# A helical minibinder on a bdelloid ribosomal protein

The surface covered by the binder was a patch of helix and loop on a ribosomal protein from Bdelloidea. Prolines, glycines and a few hydrophobic side chains lay among arginines and lysines. All structures and binding effects described here were calculated, and none was measured.

Target: MSSTSKISREALHKSVDELLSYSHNKRKRNFIETIELQIILKNYNTLREKRFCGSIRLPYTIRPRHKICLYGDEEHCNEARTNNIPCMTTEDLKRLNKDKKKKRNLEHRYHTFLASETIIRLIPRLLGPGLGKAGKFPTLITHNETLAGKVQQIKSTLRVQLKKHANINVAIGHVNMTIEQVMINTNMSINFIIQLLRKKWANIEKIFIKSTMGKCHRLY

Starting binder: SELEEIAKDYKNFLIEYLKEEGVSEEISRELIEKFDRIYEKVKNTEEFLIEFQEFFDFVVDFVEDLQN

The two are predicted to dock like this:
């Protein structure tokens, strides 16, 4: 098996090592820094290229502090309580809808919402039009999957979207990961993004990796 | 049918979302036509809910991109 990356393993290892060392040694944190991948495109006309997006599940958690709330039937709420996952019943949602300030606060507190099949059928009526629907529409969860498994999947999935700018900026991990874990997530993320691009490596001008508060480390 | 009632609620939700985001009538019509195609292809409520999830994620991203 051969590497398809144009980034040497030694260069990546050195950059990740320096990045993690800086985060651990130079700054005390009350939060876990995100590790971000920045890709600068070339030979790419955003006005003429079809917009693309995609997602891939990475082997290691990207966002350990990603906040998830469940809108659940009785069975899912019991499972959620067992796993210490915040949950709300249909009756909780009905009460919430009467108090728009509390509804907005809930939607700002959580990054992702899950919903049981019976609850998600009612979501258009319960939530109504408004800010909460704009990007926080709940994800369906069925009784064929575990709640804990779905939460882990969400925390480990990289989503990539090419916007109007010829830059891609995505989270691929966090500073509590080992060097090898970061390298694996980084390589998988880069390879995934390359495959989405029409001209593959010919569309890549520069690649950087950085922690939230750290400097950029050039990989390509 | 149950599927028909749910799809109607979801279509109204989509229409109201697009209106509140200020999406043009032309673009809204195209997105609503895509919704209708999804509804026509799905066999049951569960399939519809799954397909709508993916579609609406696309819609949200698309609308955000129009505004930026």
């Amino acid at each position: 098996m051969s590497s398809t990356s144009k980034i040497s393993r030694e260069a990546l290892h050195k950059s990740v090592d320096e990045l993690l060392s800086y985060s651990h040694n130079k700054r005390k944190r009350n939060f876990i820094e995100t590790i971000e991948l920045q890709i600068i495109l070339k030979n790419y006309n955003t006005l003429r290229e079809k917009r693309f997006c995609g997602s891939i599940r990475l082997p290691y958690t990207i966002r350990p502090r990603h906040k998830i709330c469940l809108y659940g039937d009785e069975e899912h709420c019991n499972e959620a309580r067992t796993n210490n996952i915040p949950c709300m019943t249909t009756e909780d949602l009905k009460r919430l809808n009467k108090d728009k300030k509390k509804k907005r606060n809930l939607e700002h507190r959580y990054h992702t919402f899950l919903a049981s099949e019976t609850i998600i059928r009612l979501i258009p009526r319960l939530l109504g039009p408004g800010l909460g629907k704009a990007g926080k529409f709940p994800t369906l969860i069925t009784h064929n999957e575990t709640l804990a498994g779905k939460v882990q999947q969400i925390k480990s999935t990289l989503r990539v979207q090419l916007k109007k700018h010829a830059n891609i900026n995505v989270a691929i991990g966090h500073v509590n990961m080992t060097i090898e874990q970061v390298m694996i997530n980084t390589n998988m993320s880069i390879n995934f993004i390359i495959q989405l691009l029409r001209k593959k490596w010919a569309n890549i001008e520069k690649i950087f990796i950085k922690s939230t508060m750290g400097k950029c480390h050039r990989l390509y | 049918s149950e599927l028909e009632e749910i799809a109607k609620d979801y279509k109204n939700f989509l229409i109201e979302y697009l209106k509140e985001e200020g999406v043009s009538e032309e673009i809204s019509r195209e997105l609503i036509e895509k919704f209708d195609r999804i509804y026509e292809k799905v066999k049951n409520t569960e399939e519809f809910l799954i397909e709508f999830q993916e579609f609406f994620d696309f819609v949200v991203d698309f609308v955000e991109d129009l505004q930026n």

The binder's helix 1 ran along the target's Arg121, Pro124, Arg125 and Pro129. Its helix 3 reached the target's Ile120, Thr139 and Lys164, and both helices met at the target's Phe137. Each trial made one or more swaps in the best binder so far, called the parent.

## Where the helices meet the target's Ile120 and Phe137

The first trial combined p.Ile6Leu, p.Glu46Gln and p.Leu49Lys, and was predicted to be strongly deleterious. No reliable complex emerged. The binder's Ile6 had rested on the target's Arg121, and its Leu49 on Ile120. Neutralizing Glu46 should have eased repulsion from the target's Glu117, but a lysine in a hydrophobic contact may have cost much more.

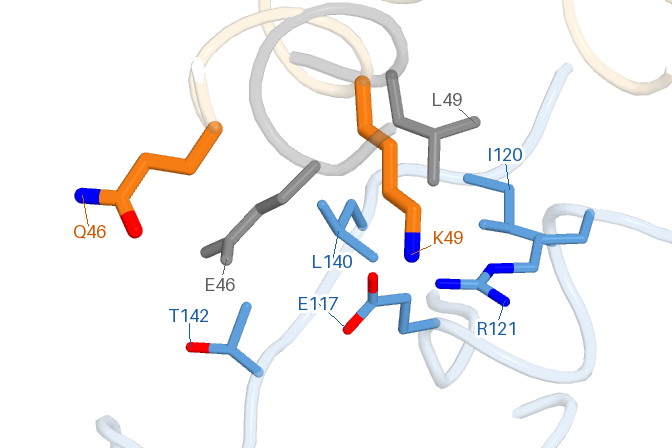
The swaps p.Leu49Lys and p.Glu46Gln, overlaid on the parent's pose near the target's Glu117 and Ile120, with old side chains gray, new ones orange and target residues blue. Dashes in these pictures mark polar contacts in a single prediction; the text counts only contacts that most of the models share.

With p.Phe52Trp alone, computed binding went up. Both rings lay against the target's Phe137, and the broader indole probably covered it more fully. The binder's Asp61 also gained a salt bridge to the target's Arg159. This variant became the parent.

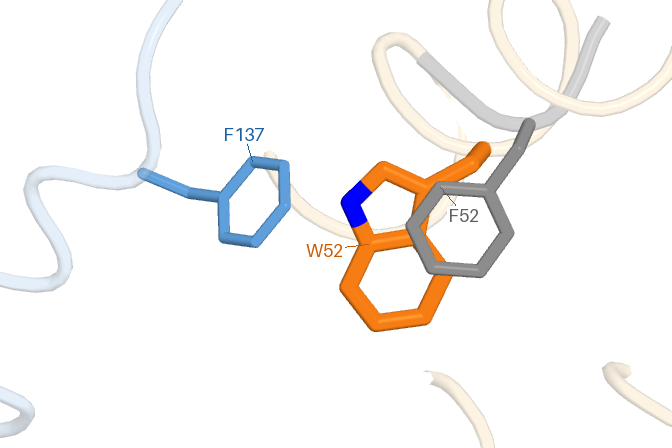
The swap p.Phe52Trp beside the target's Phe137.

Together, p.Asp9Ile, p.Tyr10Ile, p.Gln53Leu and p.Asp65Tyr were predicted to impair binding severely, leaving no trustworthy pose. The binder's Asp9 and Asp65 had formed salt bridges with the target's Arg125 and Lys163, while Tyr10 and Gln53 had hydrogen-bonded to the target backbone at Ile120 and Leu140. The replacements could not keep these links, though no single loss could be blamed.

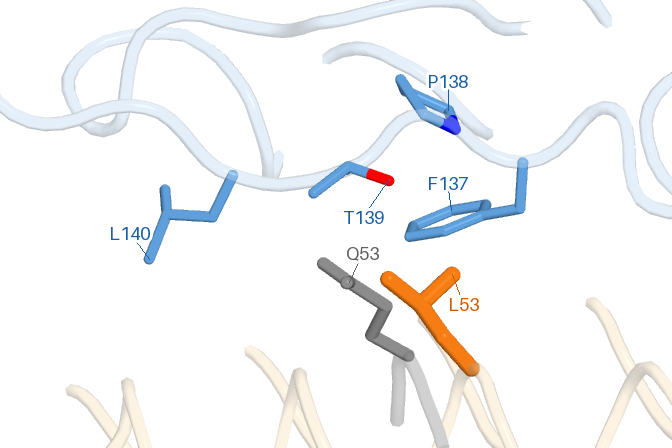
The swap p.Gln53Leu by the target's Pro138, Thr139 and Leu140.

## Helix 1 along the target's prolines

The set p.Phe13Tyr, p.Glu54Gln and p.Asp57Leu was predicted to be neutral, so the parent stayed. The binder's Tyr13 kept the old ring's contacts with the target's Pro124, Gly128, Pro129 and Phe137, and added a hydrogen bond to the backbone of Gly132. Binder positions 54 and 57 gave up only marginal contacts.

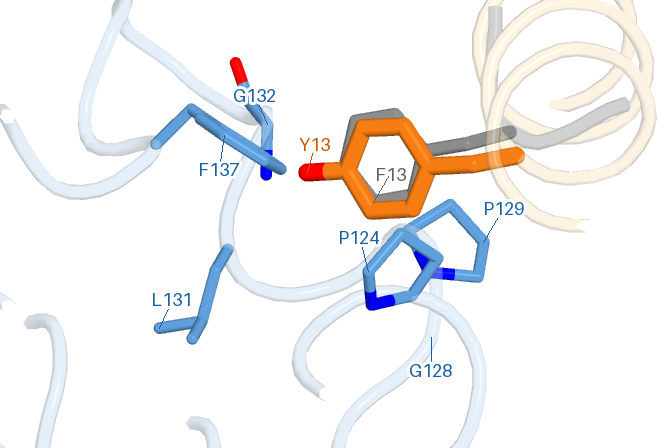
The swap p.Phe13Tyr among the target's Pro124, Pro129, Gly132 and Phe137.

Computed binding held level with p.Tyr17Val, p.Glu21Trp and p.Glu54Leu, which were dropped. The binder's Val17 kept contact with the target's Gly132 and added Pro129. Trp21 settled onto the target's Gly132 and Lys133, which the glutamate had only grazed, and hydrogen-bonded to the Lys133 backbone. The contacts did not explain the lack of gain.

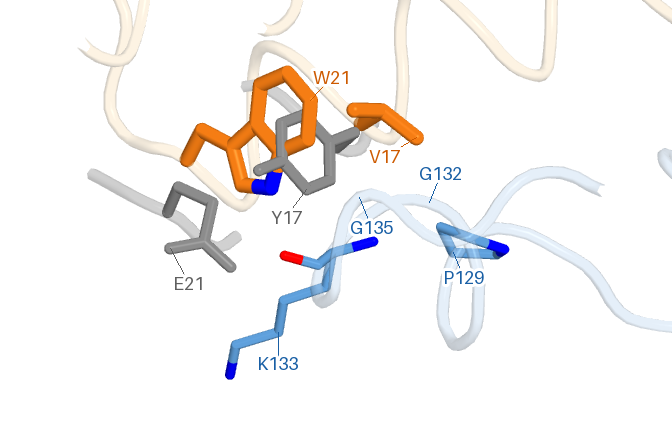
The swaps p.Glu21Trp and p.Tyr17Val near the target's Pro129, Gly132 and Lys133.

On its own, p.Phe13Tyr was predicted to be neutral and was set aside. The ring stayed on the target's Pro124, Gly128 and Phe137, but left Pro129 and made no hydrogen bond to Gly132. The hydroxyl seemed tolerated without being useful.

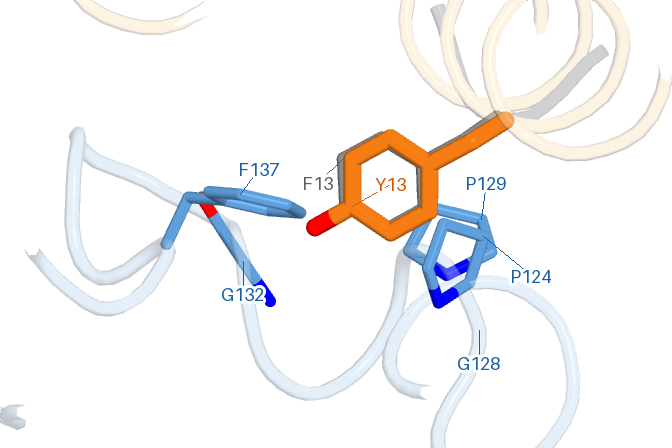
The swap p.Phe13Tyr next to the target's Pro124, Gly128 and Phe137.

Next, p.Tyr10Phe left computed binding essentially unchanged, and the parent remained. The hydrogen bond to the target's Ile120 backbone disappeared, while the ring stayed on Pro124 and Phe137 and added Arg121. The ring apparently mattered more than the hydroxyl.

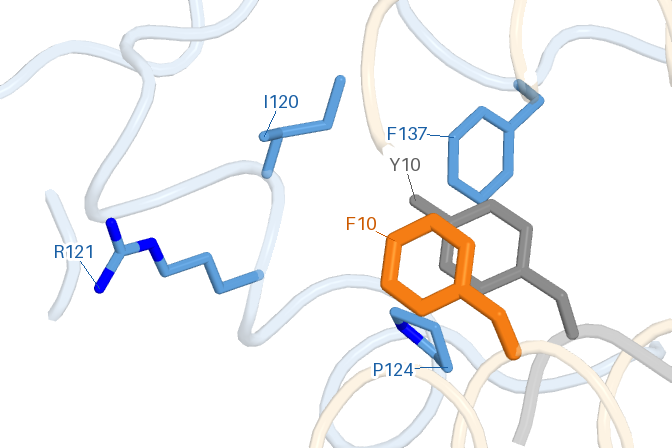
The swap p.Tyr10Phe among the target's Ile120, Arg121, Pro124 and Phe137.

## The margins of the interface

Combining p.Phe13Tyr, p.Glu46Leu and p.Asp61Phe was predicted to be beneficial, and all were kept. The binder's Tyr13 had the same partners as before. Leu46 removed a negative charge near the target's Glu117, while Phe61 traded the Arg159 salt bridge for packing against the target's Cys53, Gln161 and Leu162. Since the tyrosine had been neutral alone, the gain probably came from one or both of the other swaps.

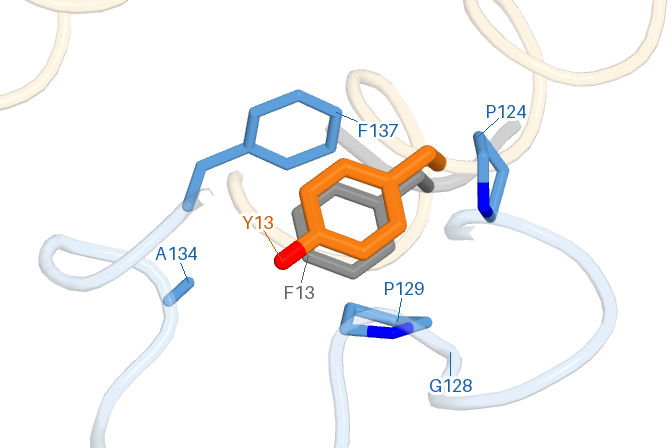
The swap p.Phe13Tyr against the target's Pro124, Gly128, Pro129 and Phe137.

Computed binding went up with p.Glu20Met, p.Phe58Arg and p.Glu64Asp, giving a new parent. The binder's Glu20 had only brushed the target's Pro129 and Gly130, whereas the flexible, nonpolar methionine lay against both and reached Leu131. Asp64 formed a salt bridge with the target's Lys163, although Phe61 lost touch with Leu162. Binder position 58 had no lasting contact either way. The methionine and the new ion pair were both plausible contributors.

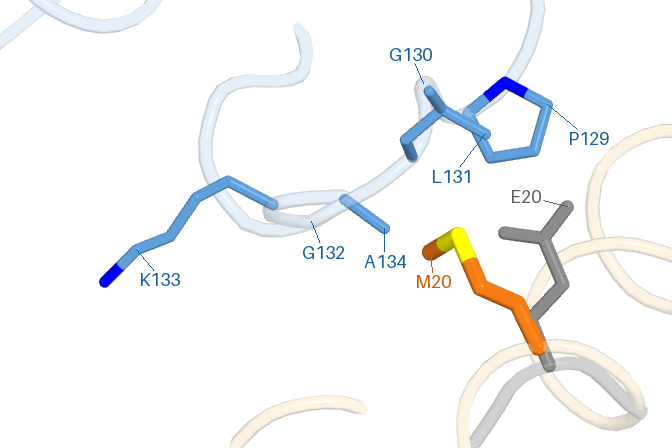
The swap p.Glu20Met beside the target's Pro129, Gly130 and Leu131.

The loop swap p.Asn44Ser was predicted to be neutral and was not retained. Neither side chain held on to the target. Elsewhere, the binder's Phe61 lost a contact with the target's Lys163, at no evident cost.

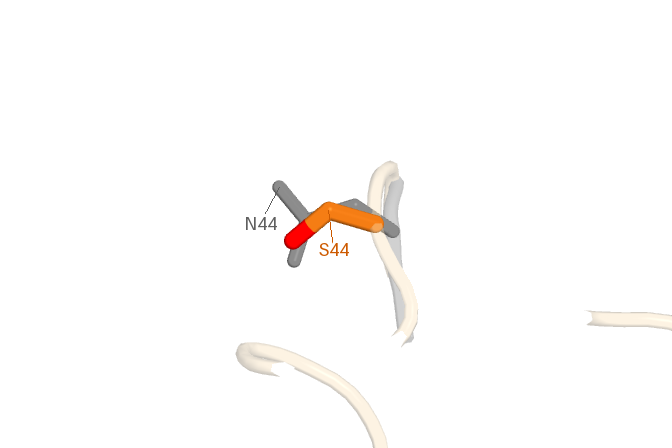
The swap p.Asn44Ser, with no target residue near enough to be drawn.

## The aromatic center and its polar neighbors

Repeated in this parent, p.Tyr10Phe again left computed binding about level and was not adopted. The ring kept the target's Arg121, Pro124 and Phe137, and the hydrogen bond to Ile120 again appeared dispensable.

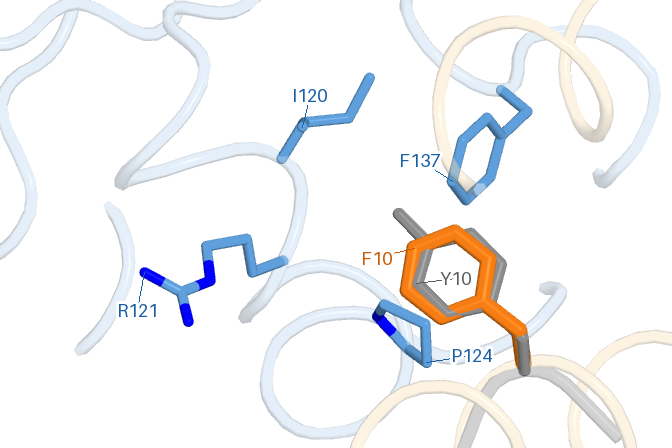
The swap p.Tyr10Phe near the target's Ile120, Arg121, Pro124 and Phe137.

With p.Asp9Asn, p.Tyr13Lys, p.Phe62Tyr and p.Asn68Gly, computed binding fell steeply, and no dependable pose was found. The binder's Asp9 had paired with the target's Arg125, and Tyr13 had covered the prolines and Phe137. Removing an acid and putting a positive charge in that nonpolar site seemed the likeliest causes, since binder positions 62 and 68 had made little or no contact.

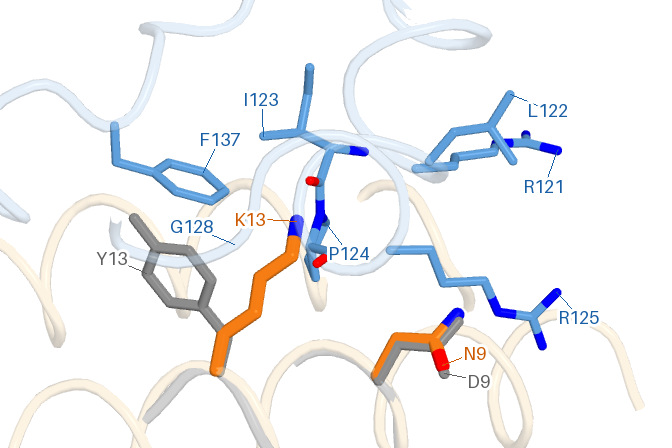
The swaps p.Tyr13Lys and p.Asp9Asn, overlaid on the parent's pose by the target's Pro124, Arg125 and Phe137.

The group p.Tyr10Phe, p.Ile50Lys, p.Gln53Asn and p.Asp57Glu was predicted to improve binding and became the parent. The binder's Phe10 kept the tyrosine's packing, and position 50 still only skimmed the target's Leu140. Asn53 gave up contact with Thr139 but hydrogen-bonded to the target backbone at Pro138 as well as Leu140. The longer Glu57 formed a salt bridge with the target's Arg159, which aspartate had scarcely reached. These polar links probably carried the gain, though neither was tested alone.

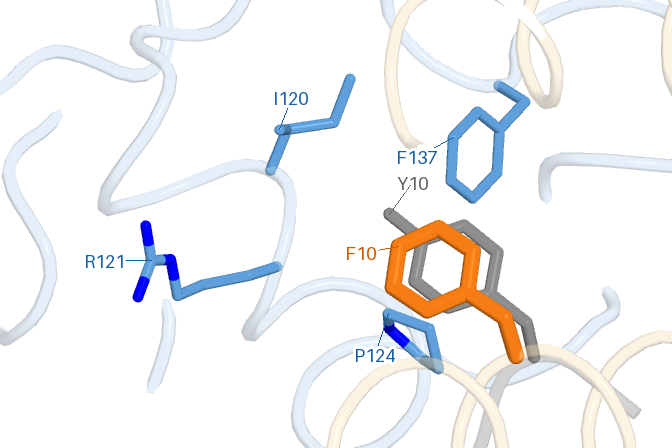
The swap p.Tyr10Phe facing the target's Arg121, Pro124 and Phe137.

Making p.Phe10His, p.Lys50Ile and p.Glu57Asp together was predicted to be highly deleterious, and no credible complex formed. The latter two restored residues that earlier parents had tolerated, though shortening Glu57 put its salt bridge at risk. Suspicion therefore fell mainly on the binder's His10, a smaller, more polar ring where phenylalanine had rested on the target's Arg121, Pro124 and Phe137.

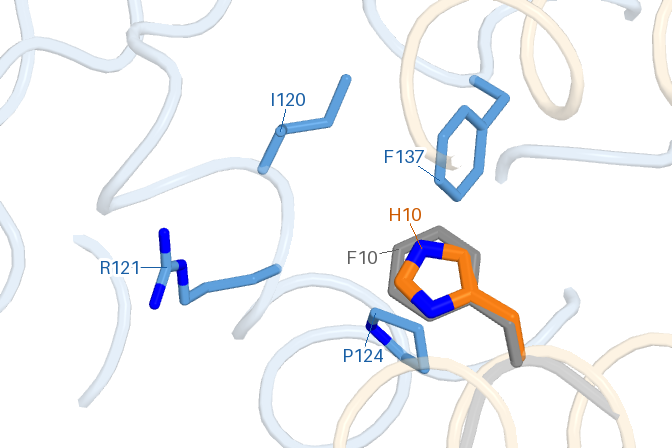
The swap p.Phe10His, overlaid on the parent's pose near the target's Arg121, Pro124 and Phe137.

Computed binding went down with p.Ile6Val, p.Tyr13Met and p.Met20Ile, and the parent stood. The binder's Val6 still met the target's Arg121, and Met13 kept the tyrosine's partners, but Ile20 held Pro129 while losing Gly130. Shorter side chains and the missing ring may all have loosened the fit.

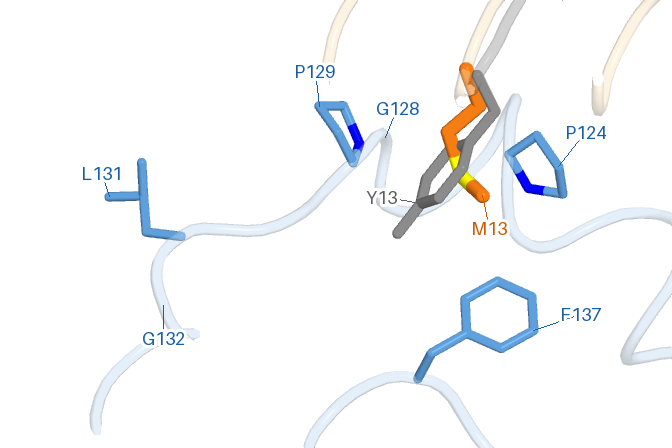
The swap p.Tyr13Met among the target's Pro124, Gly128, Pro129 and Phe137.

## What the surface asked of a binder

The best design came from the trial combining p.Tyr10Phe, p.Ile50Lys, p.Gln53Asn and p.Asp57Glu. It had a confidently modelled interface and was predicted to bind far better than the starting binder.

Final binder: SELEEIAKDFKNYLIEYLKMEGVSEEISRELIEKFDRIYEKVKNTLEFLKEWNEFFERVVFFVDDLQN

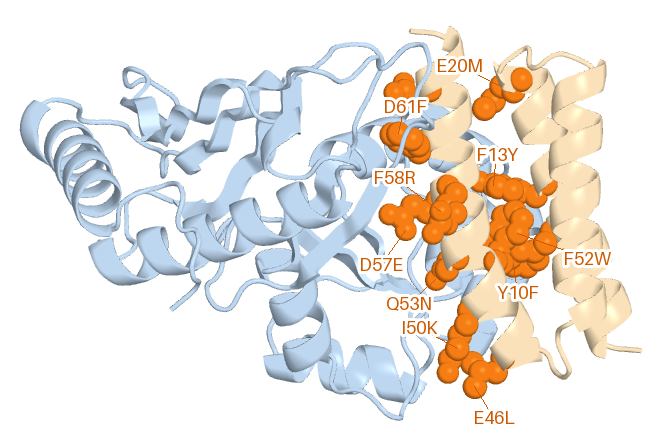
The final complex, with the target pale blue, the binder pale orange and side chains that differ from the start as orange spheres.

The predictions favored an aromatic cluster around the target's Phe137 and Pro124, with Phe or Tyr at binder positions 10 and 13, Trp at 52 and Phe at 56. Tryptophan 52 was the only improvement isolated by a single swap. Around the cluster, the favored design placed Ile6 on the target's Arg121, Leu49 on Ile120, Met20 on Pro129 and Gly130, and Phe61 on the target's Phe52 and Gln161.

At the rim, the predictions favored acids facing the target's basic residues: binder Glu2 with Arg121, Asp9 with Arg125, Glu57 with Arg159, Asp64 with Lys163 and Asp65 with Arg51. A small amide at binder position 53 suited the target's exposed backbone, and an uncharged residue at 46 suited Glu117.

The changes to avoid, all inferred from grouped swaps, were lysine at binder positions 13 or 49, isoleucine or histidine at 10, loss of the acid at 9, and smaller or shorter side chains along the contact face of helix 1.